# Nanobody design against a MaoC-like protein

The target was a MaoC-like domain-containing protein from Paracoccaceae.

Target sequence: MTLQDGSVLPLIEKTLTPVDLMAYGAATWDWYACHYNDAAARDLGLPAPFVDGQMWGAWFARQLRAHFGPQAFVKAMKLRYHAMCFAGDHVICSGVIGRVQQRNDGHELEVTQQIEKSGTRVATCTSVVLLPKHSALKEGLRT

Starting nanobody, numbered sequentially: QVQLVESGGGLVQPGRSLRLSCAASGYISSNVLMAWYRQAPGKQRELVASISSRGYTNYADSVKGRFTISRDNGKNTVYLQMNSLKPEDTAVYYCNVNRFGYWGQGTQVTVSS

Modelled complex:
Amino acid sequence: MTLQDGSVLPLIEKTLTPVDLMAYGAATWDWYACHYNDAAARDLGLPAPFVDGQMWGAWFARQLRAHFGPQAFVKAMKLRYHAMCFAGDHVICSGVIGRVQQRNDGHELEVTQQIEKSGTRVATCTSVVLLPKHSALKEGLRT
Amino acid sequence: QVQLVESGGGLVQPGRSLRLSCAASGYISSNVLMAWYRQAPGKQRELVASISSRGYTNYADSVKGRFTISRDNGKNTVYLQMNSLKPEDTAVYYCNVNRFGYWGQGTQVTVSS
């Protein structure tokens, strides 16, 4: 795992389905019909059920945990939403490590993350991740 | 440290073709978004095309139908086939990974009589 400024994270990408939107609703007990029902979305003047913006926070957290592992602590996440996203859209979550700062208890990383569709920004996030000192990681990873 | 190295630029006449290549030195995941940007003198850098590891592509409107982005995931190499080149395509072309991640130093493309 590289902790250098400018290092890139592996993507998360998917063509969204109505089931994906329903699965998020079930996990959070959010059954607002416009997120999974075509008729409800059309009643709001939308072409299809749309993504609950809070779902992007889960994607950003998943990307961080997948890359930095279970010992990493996500200290902060500042999300901004820029555009709606619908079932049928192909979305790409990308991330880059911006700042790496050594601290007494390990490393503090700033990570810039983005969701996009068709090259257009959907959501952005600035995340702060704390990693424990590498001597503790060395013991855990090597044994 | 990862470096992106572009090649294939040059001077060509309008209507001709060029093929740009970009290879990464050092290790990066094959699961990255690769892209070509360009910057003409006095203008801001703009996206030309991008391609995900699963092959999903996006193109700037100005190049649709003329340019094709492709990649070799096994080599972490991205290509830009530029057909029917126009003088307004003249720019330095930059290889990019993950939008704000790695950047190449650029290769000059000049389309002129």

All structures and outcomes here were computed, and none was tested by experiment.

## CDR1 and CDR2 at target Leu11 and Glu13

Round 1 made the mutations Leu33Val and Ser52Arg. Binder Leu33 had rested against target Leu11, and Ser52 had hydrogen-bonded to target Glu13. The variant ranked far worse than the starting design, and no reliable binding mode emerged. Valine may have been too short to reach Leu11, or arginine too bulky for the serine's place, despite the acidic partner nearby.

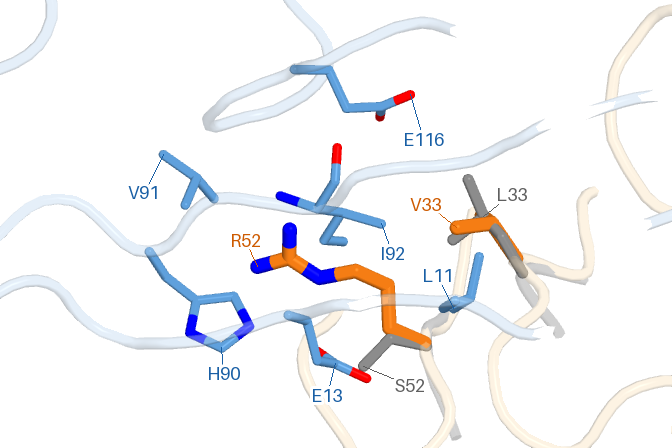
Leu33Val and Ser52Arg near target Leu11 and Glu13, with old side chains in gray, new ones in orange and target residues in blue. These views use one predicted model apiece and draw its polar contacts as dashes; only those that persist from model to model count as bonds in the text.

## CDR3 and its neighbors

Round 2 combined Arg99Gly with Gly101Glu. Binder Arg99 had formed a salt bridge with target Glu116, while Gly101 had only grazed target Gly6, Val8 and Val96. The pair was predicted to be very harmful, leaving the complex without a dependable structure. Removing a positive charge and adding a negative one probably suited this acidic neighborhood poorly.

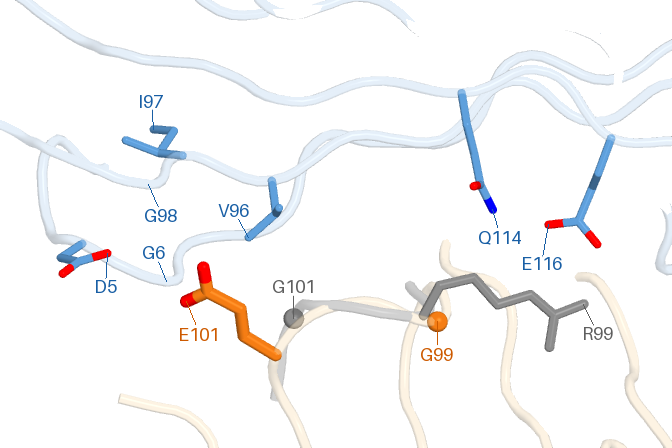
Arg99Gly and Gly101Glu near target Asp5, Val96 and Glu116.

Round 3 tried Asn98Asp and Gly101Pro. Binder Asn98 had lain against target Val8 and hydrogen-bonded to the backbone of target Leu9 and Gly95, and Gly101 had made only glancing contacts. This design ranked worse. It docked differently, with Asp98 packing against and hydrogen-bonding to target Tyr32, and Pro101 making no lasting contact. Aspartate lacks asparagine's hydrogen-bond donor and proline restricts a loop, so either could have disfavored the original arrangement.

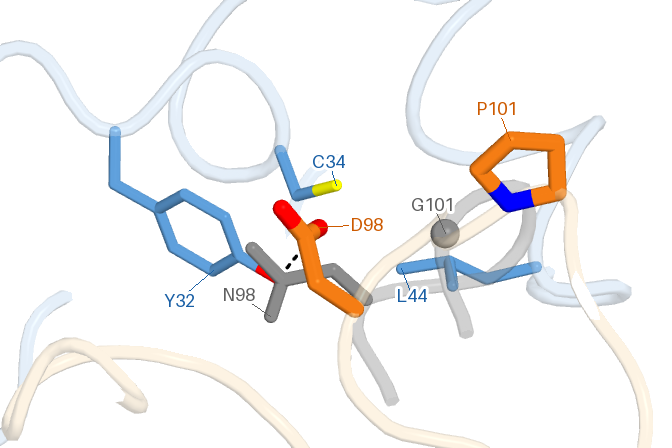
Asn98Asp and Gly101Pro with target Tyr32, Cys34 and Leu44.

In round 4, Leu33Met and Asn98Val replaced the binder residues that met target Leu11 and the backbone of Leu9 and Gly95, respectively. A much weaker binder was expected, and the nanobody could not be placed with confidence. Valine's side chain cannot make hydrogen bonds, a plausible cause, although the flexible methionine may have contributed.

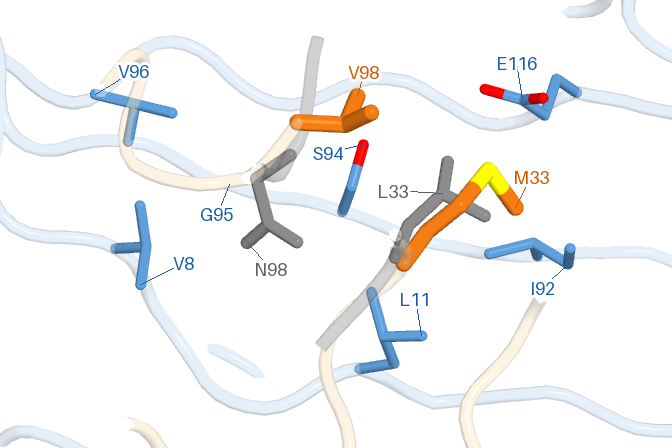
Leu33Met and Asn98Val near target Val8, Leu11 and Gly95.

Round 5 introduced Arg99His and Gly101Arg, changing the salt-bridge partner of target Glu116 and the glycine that skimmed target Gly6, Val8 and Val96. The variant ranked better and became the working design. His99 hydrogen-bonded to target Gln114 and Glu116 and packed against Gln114, while Arg101 formed a salt bridge with target Asp5. Binder Phe100 exchanged contact with target Thr112 for Gly6, and binder Tyr102 left target Val8. The loop seemed to profit from a wider spread of polar partners, though neither mutation could be credited alone.

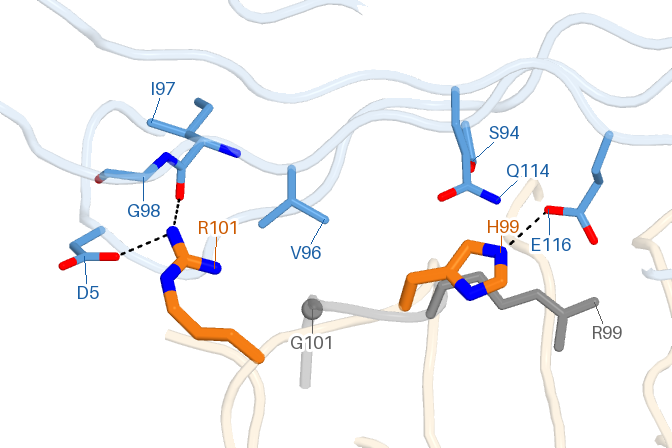
Arg99His and Gly101Arg near target Asp5, Gln114 and Glu116.

Round 6 added Ser53Phe and Arg101His. Binder Ser53 had hydrogen-bonded to target Glu13, and Arg101 had paired with target Asp5. Together the mutations were predicted to be helpful, and both were carried into the working design.

Phe53 bonded to Glu13 through its backbone, whereas His101 only brushed target Val96, Ile97 and Gly98. The nanobody shifted and brought its N-terminus into play: binder Gln1 packed against target Thr2 and made a backbone hydrogen bond to Asp5, and binder Val2 paired backbone to backbone with target Leu3. These gains apparently outweighed the lost salt bridge and the lost packing of binder Val97, His99 and Phe100 against target Val8, Gln114 and Gly6, respectively. The local contacts did not reveal which mutation caused the shift.

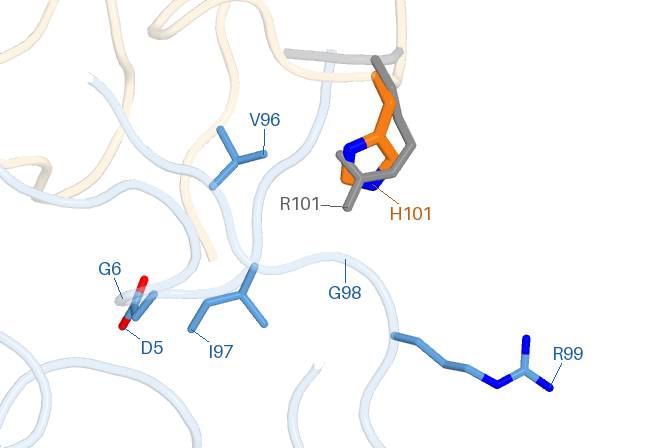
Arg101His near target Asp5, Val96, Ile97 and Gly98.

## The CDR2 edge at target His90

Round 7 tested Tyr56Arg and Asn58Ile. Binder Tyr56 had leaned on target His90 and hydrogen-bonded to target Thr15, and Asn58 had sat against target Ser118 and Gly119. The result ranked far worse than the working design and had no convincing docked structure. Arginine may have been a poor substitute for an aromatic ring, and isoleucine may have fitted badly against a small, polar loop.

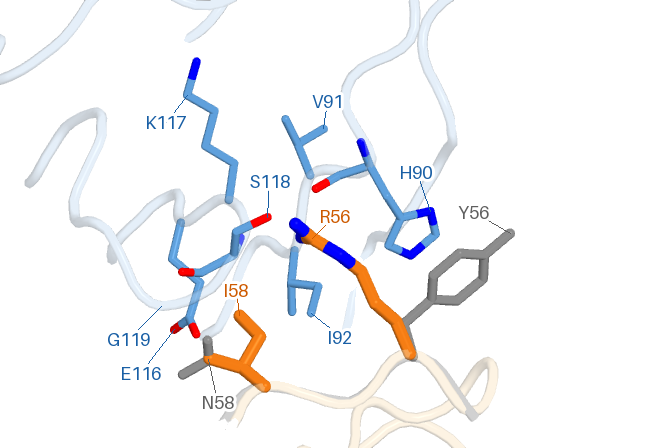
Tyr56Arg and Asn58Ile near target His90, Ser118 and Gly119.

Round 8 paired Tyr56Ala with Phe100Tyr. Binder Tyr56 had contacted target Thr15 and His90, while Phe100 had nestled among target Met1, Leu3, Ser7, Val8 and Val96. The variant was expected to be a far weaker binder. It settled elsewhere, with Ala56 against target Ala83 and Met84 and Tyr100 lacking a stable partner. Losing the ring at 56 could have removed an anchor, but this round could not separate that from the hydroxyl added at 100.

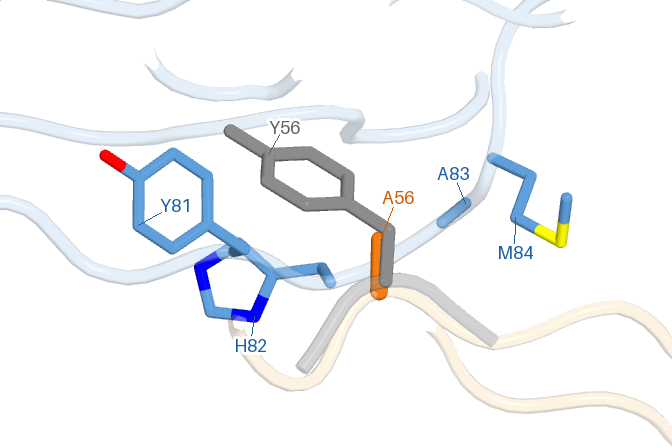
Tyr56Ala with target Tyr81, His82, Ala83 and Met84.

## CDR1 and CDR3 around target Val8 and Leu11

Round 9 made Ser29Ala and His99Val. Binder Ser29 had been in faint contact with target Pro10, and His99 had hydrogen-bonded to target Gln114 and Glu116. The prediction was that the pair would be very harmful, and it yielded no trustworthy complex. Because the serine contributed so little contact, the likelier cause was placing a nonpolar valine opposite two polar side chains.

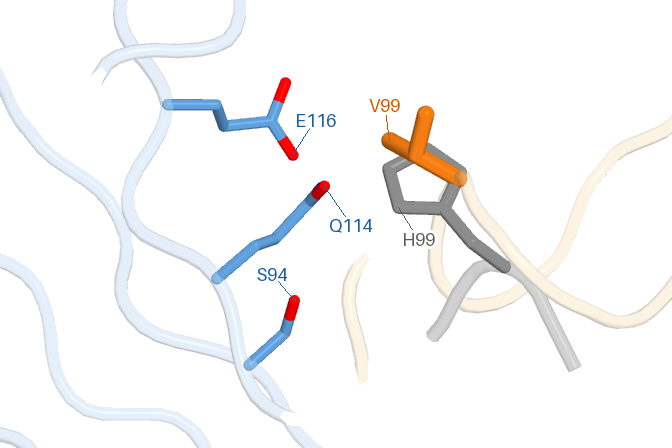
His99Val near target Ser94, Gln114 and Glu116.

Round 10 brought in Ile28Ala and Asn98Ile. Binder Ile28 and Asn98 had both packed against target Val8, with Asn98 also meeting target Ser94 and bonding to the backbone of Leu9 and Gly95. This variant ranked far worse. Ala28 kept no steady contact, and Ile98 merely grazed Val8. As the nanobody shifted, its Val97 reached Val8 and its His99 reached Ser94, but its Gln1 and Val2 lost their hold on the target. The new contacts seemingly could not replace those losses and the asparagine's hydrogen bonds.

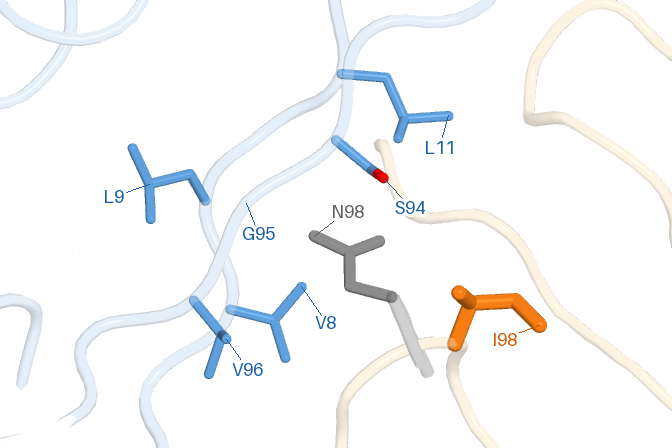
Asn98Ile near target Val8, Leu9, Ser94 and Gly95.

In round 11, the mutations were Leu33Phe and Tyr102Met. Binder Leu33 had packed against target Leu11, whereas Tyr102 had scarcely reached target Met1. Much weaker binding was predicted, with no well-defined placement. Position 33 was the more likely cause: smaller, more flexible and larger hydrophobic residues had all appeared in poor variants, suggesting that leucine's shape mattered.

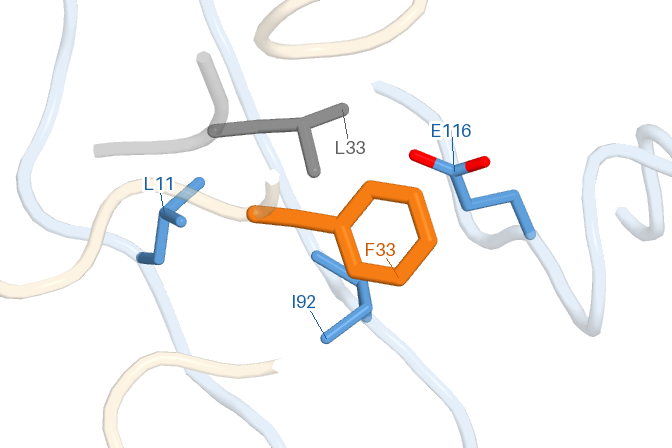
Leu33Phe near target Leu11, Ile92 and Glu116.

## Binder position 56 and the central contacts

Round 12 combined Val32Met and Tyr56Trp. Binder Val32 had lightly touched target Val8 and Leu11, and Tyr56 had engaged target Thr15 and His90. The design ranked worse. Met32 remained peripheral, and Trp56 kept the His90 packing but lost the Thr15 hydrogen bond. Binder Ser29 and His99 gained packing against target Pro10 and Gln114, while binder Gln1, Val2 and Leu4 lost contacts with the target's N-terminus. An aromatic ring thus seemed to preserve the site without fully replacing tyrosine.

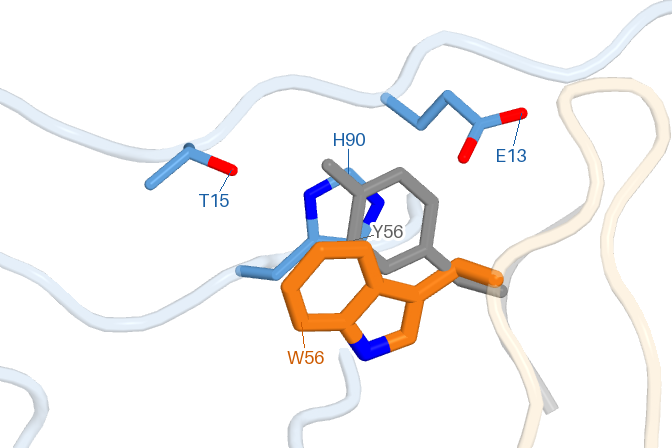
Tyr56Trp near target Glu13, Thr15 and His90.

Round 13 applied Tyr56Lys and His99Leu to the binder residues that hydrogen-bonded to target Thr15 and to target Gln114 and Glu116, respectively. These were predicted to be strongly harmful, and no credible complex formed. Lysine offered no ring for target His90, and leucine no polar group for Glu116, so either could have been responsible.

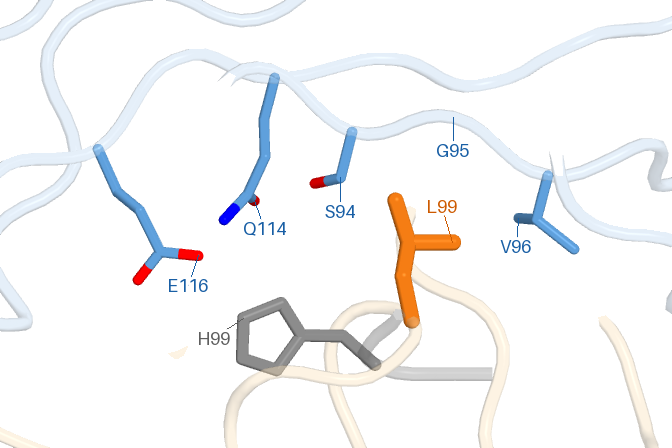
His99Leu near target Val96, Gln114 and Glu116.

Round 14 used Tyr56Ile and Asn98Thr, replacing the binder's ring against target His90 and its amide bonded to the backbone of target Leu9 and Gly95. The variant ranked far worse, and its placement was uncertain. Threonine is polar, but its short, branched side chain probably could not reproduce the amide's bonds, and isoleucine lacked both ring and hydroxyl.

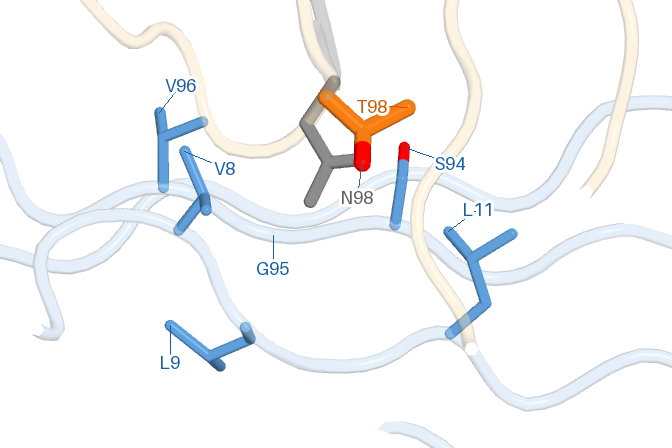
Asn98Thr near target Val8, Leu9 and Gly95.

## CDR3 at the target's N-terminus

Round 15 tested Phe100Tyr with Tyr102Ile. Binder Phe100 had packed among target Met1, Leu3, Ser7, Val8 and Val96, and Tyr102 had only skirted target Met1. The pair was predicted to be harmless, ranking about level with the working design, and was not kept. Tyr100 retained Met1, Leu3 and Val96, Ile102 stayed marginal, and binder Val97 picked up target Val8. This tolerance suggested that Tyr56Ala had been the main problem in round 8.

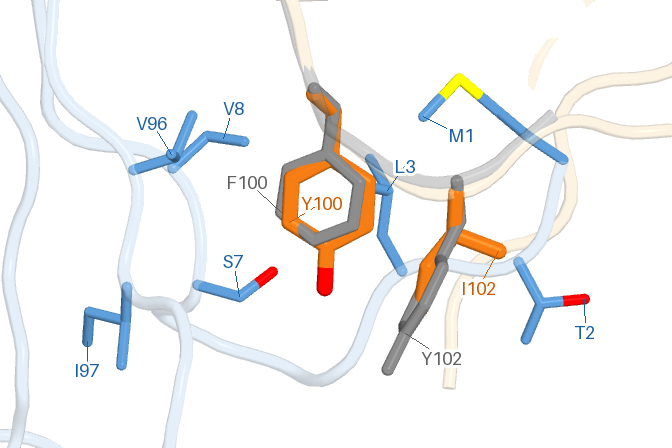
Phe100Tyr and Tyr102Ile near target Met1, Leu3, Val8 and Val96.

## What the target wants from a binder

The best design was the one from round 6, which differed from the start by Ser53Phe, Arg99His and Gly101His. It ranked far better than the starting nanobody and had a confidently predicted interface.

Final sequence: QVQLVESGGGLVQPGRSLRLSCAASGYISSNVLMAWYRQAPGKQRELVASISFRGYTNYADSVKGRFTISRDNGKNTVYLQMNSLKPEDTAVYYCNVNHFHYWGQGTQVTVSS

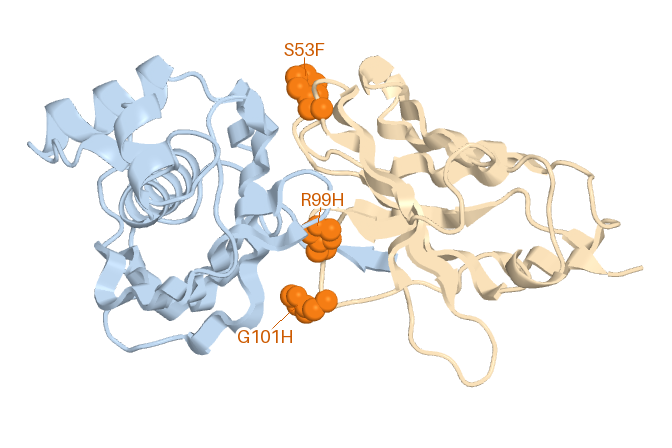
The final complex, with the target in pale blue, the binder in pale orange and the side chains that differ from the start as orange spheres.

Since mutations always came in pairs, preferences at single positions remained inferences. In CDR3, the predictions favored asparagine at 98 to bond to the backbone of target Leu9 and Gly95, a hydrogen-bond donor such as histidine at 99 for target Gln114 and Glu116, and an aromatic ring at 100 against target Met1, Leu3 and Val96.

In the other loops, they favored leucine at 33 against target Leu11, a small polar residue at 52 for target Glu13, and tyrosine at 56 to span target Thr15 and His90. Binder Asn31 also bonded to the backbone of target Leu11, though it was never varied. Backbone pairing between the two N-termini appeared worth preserving, even at the cost of a salt bridge from binder position 101.

The predictions argued against replacing Asn98, putting glycine or an aliphatic residue at 99, removing the ring at 56, or reshaping the side chain at 33.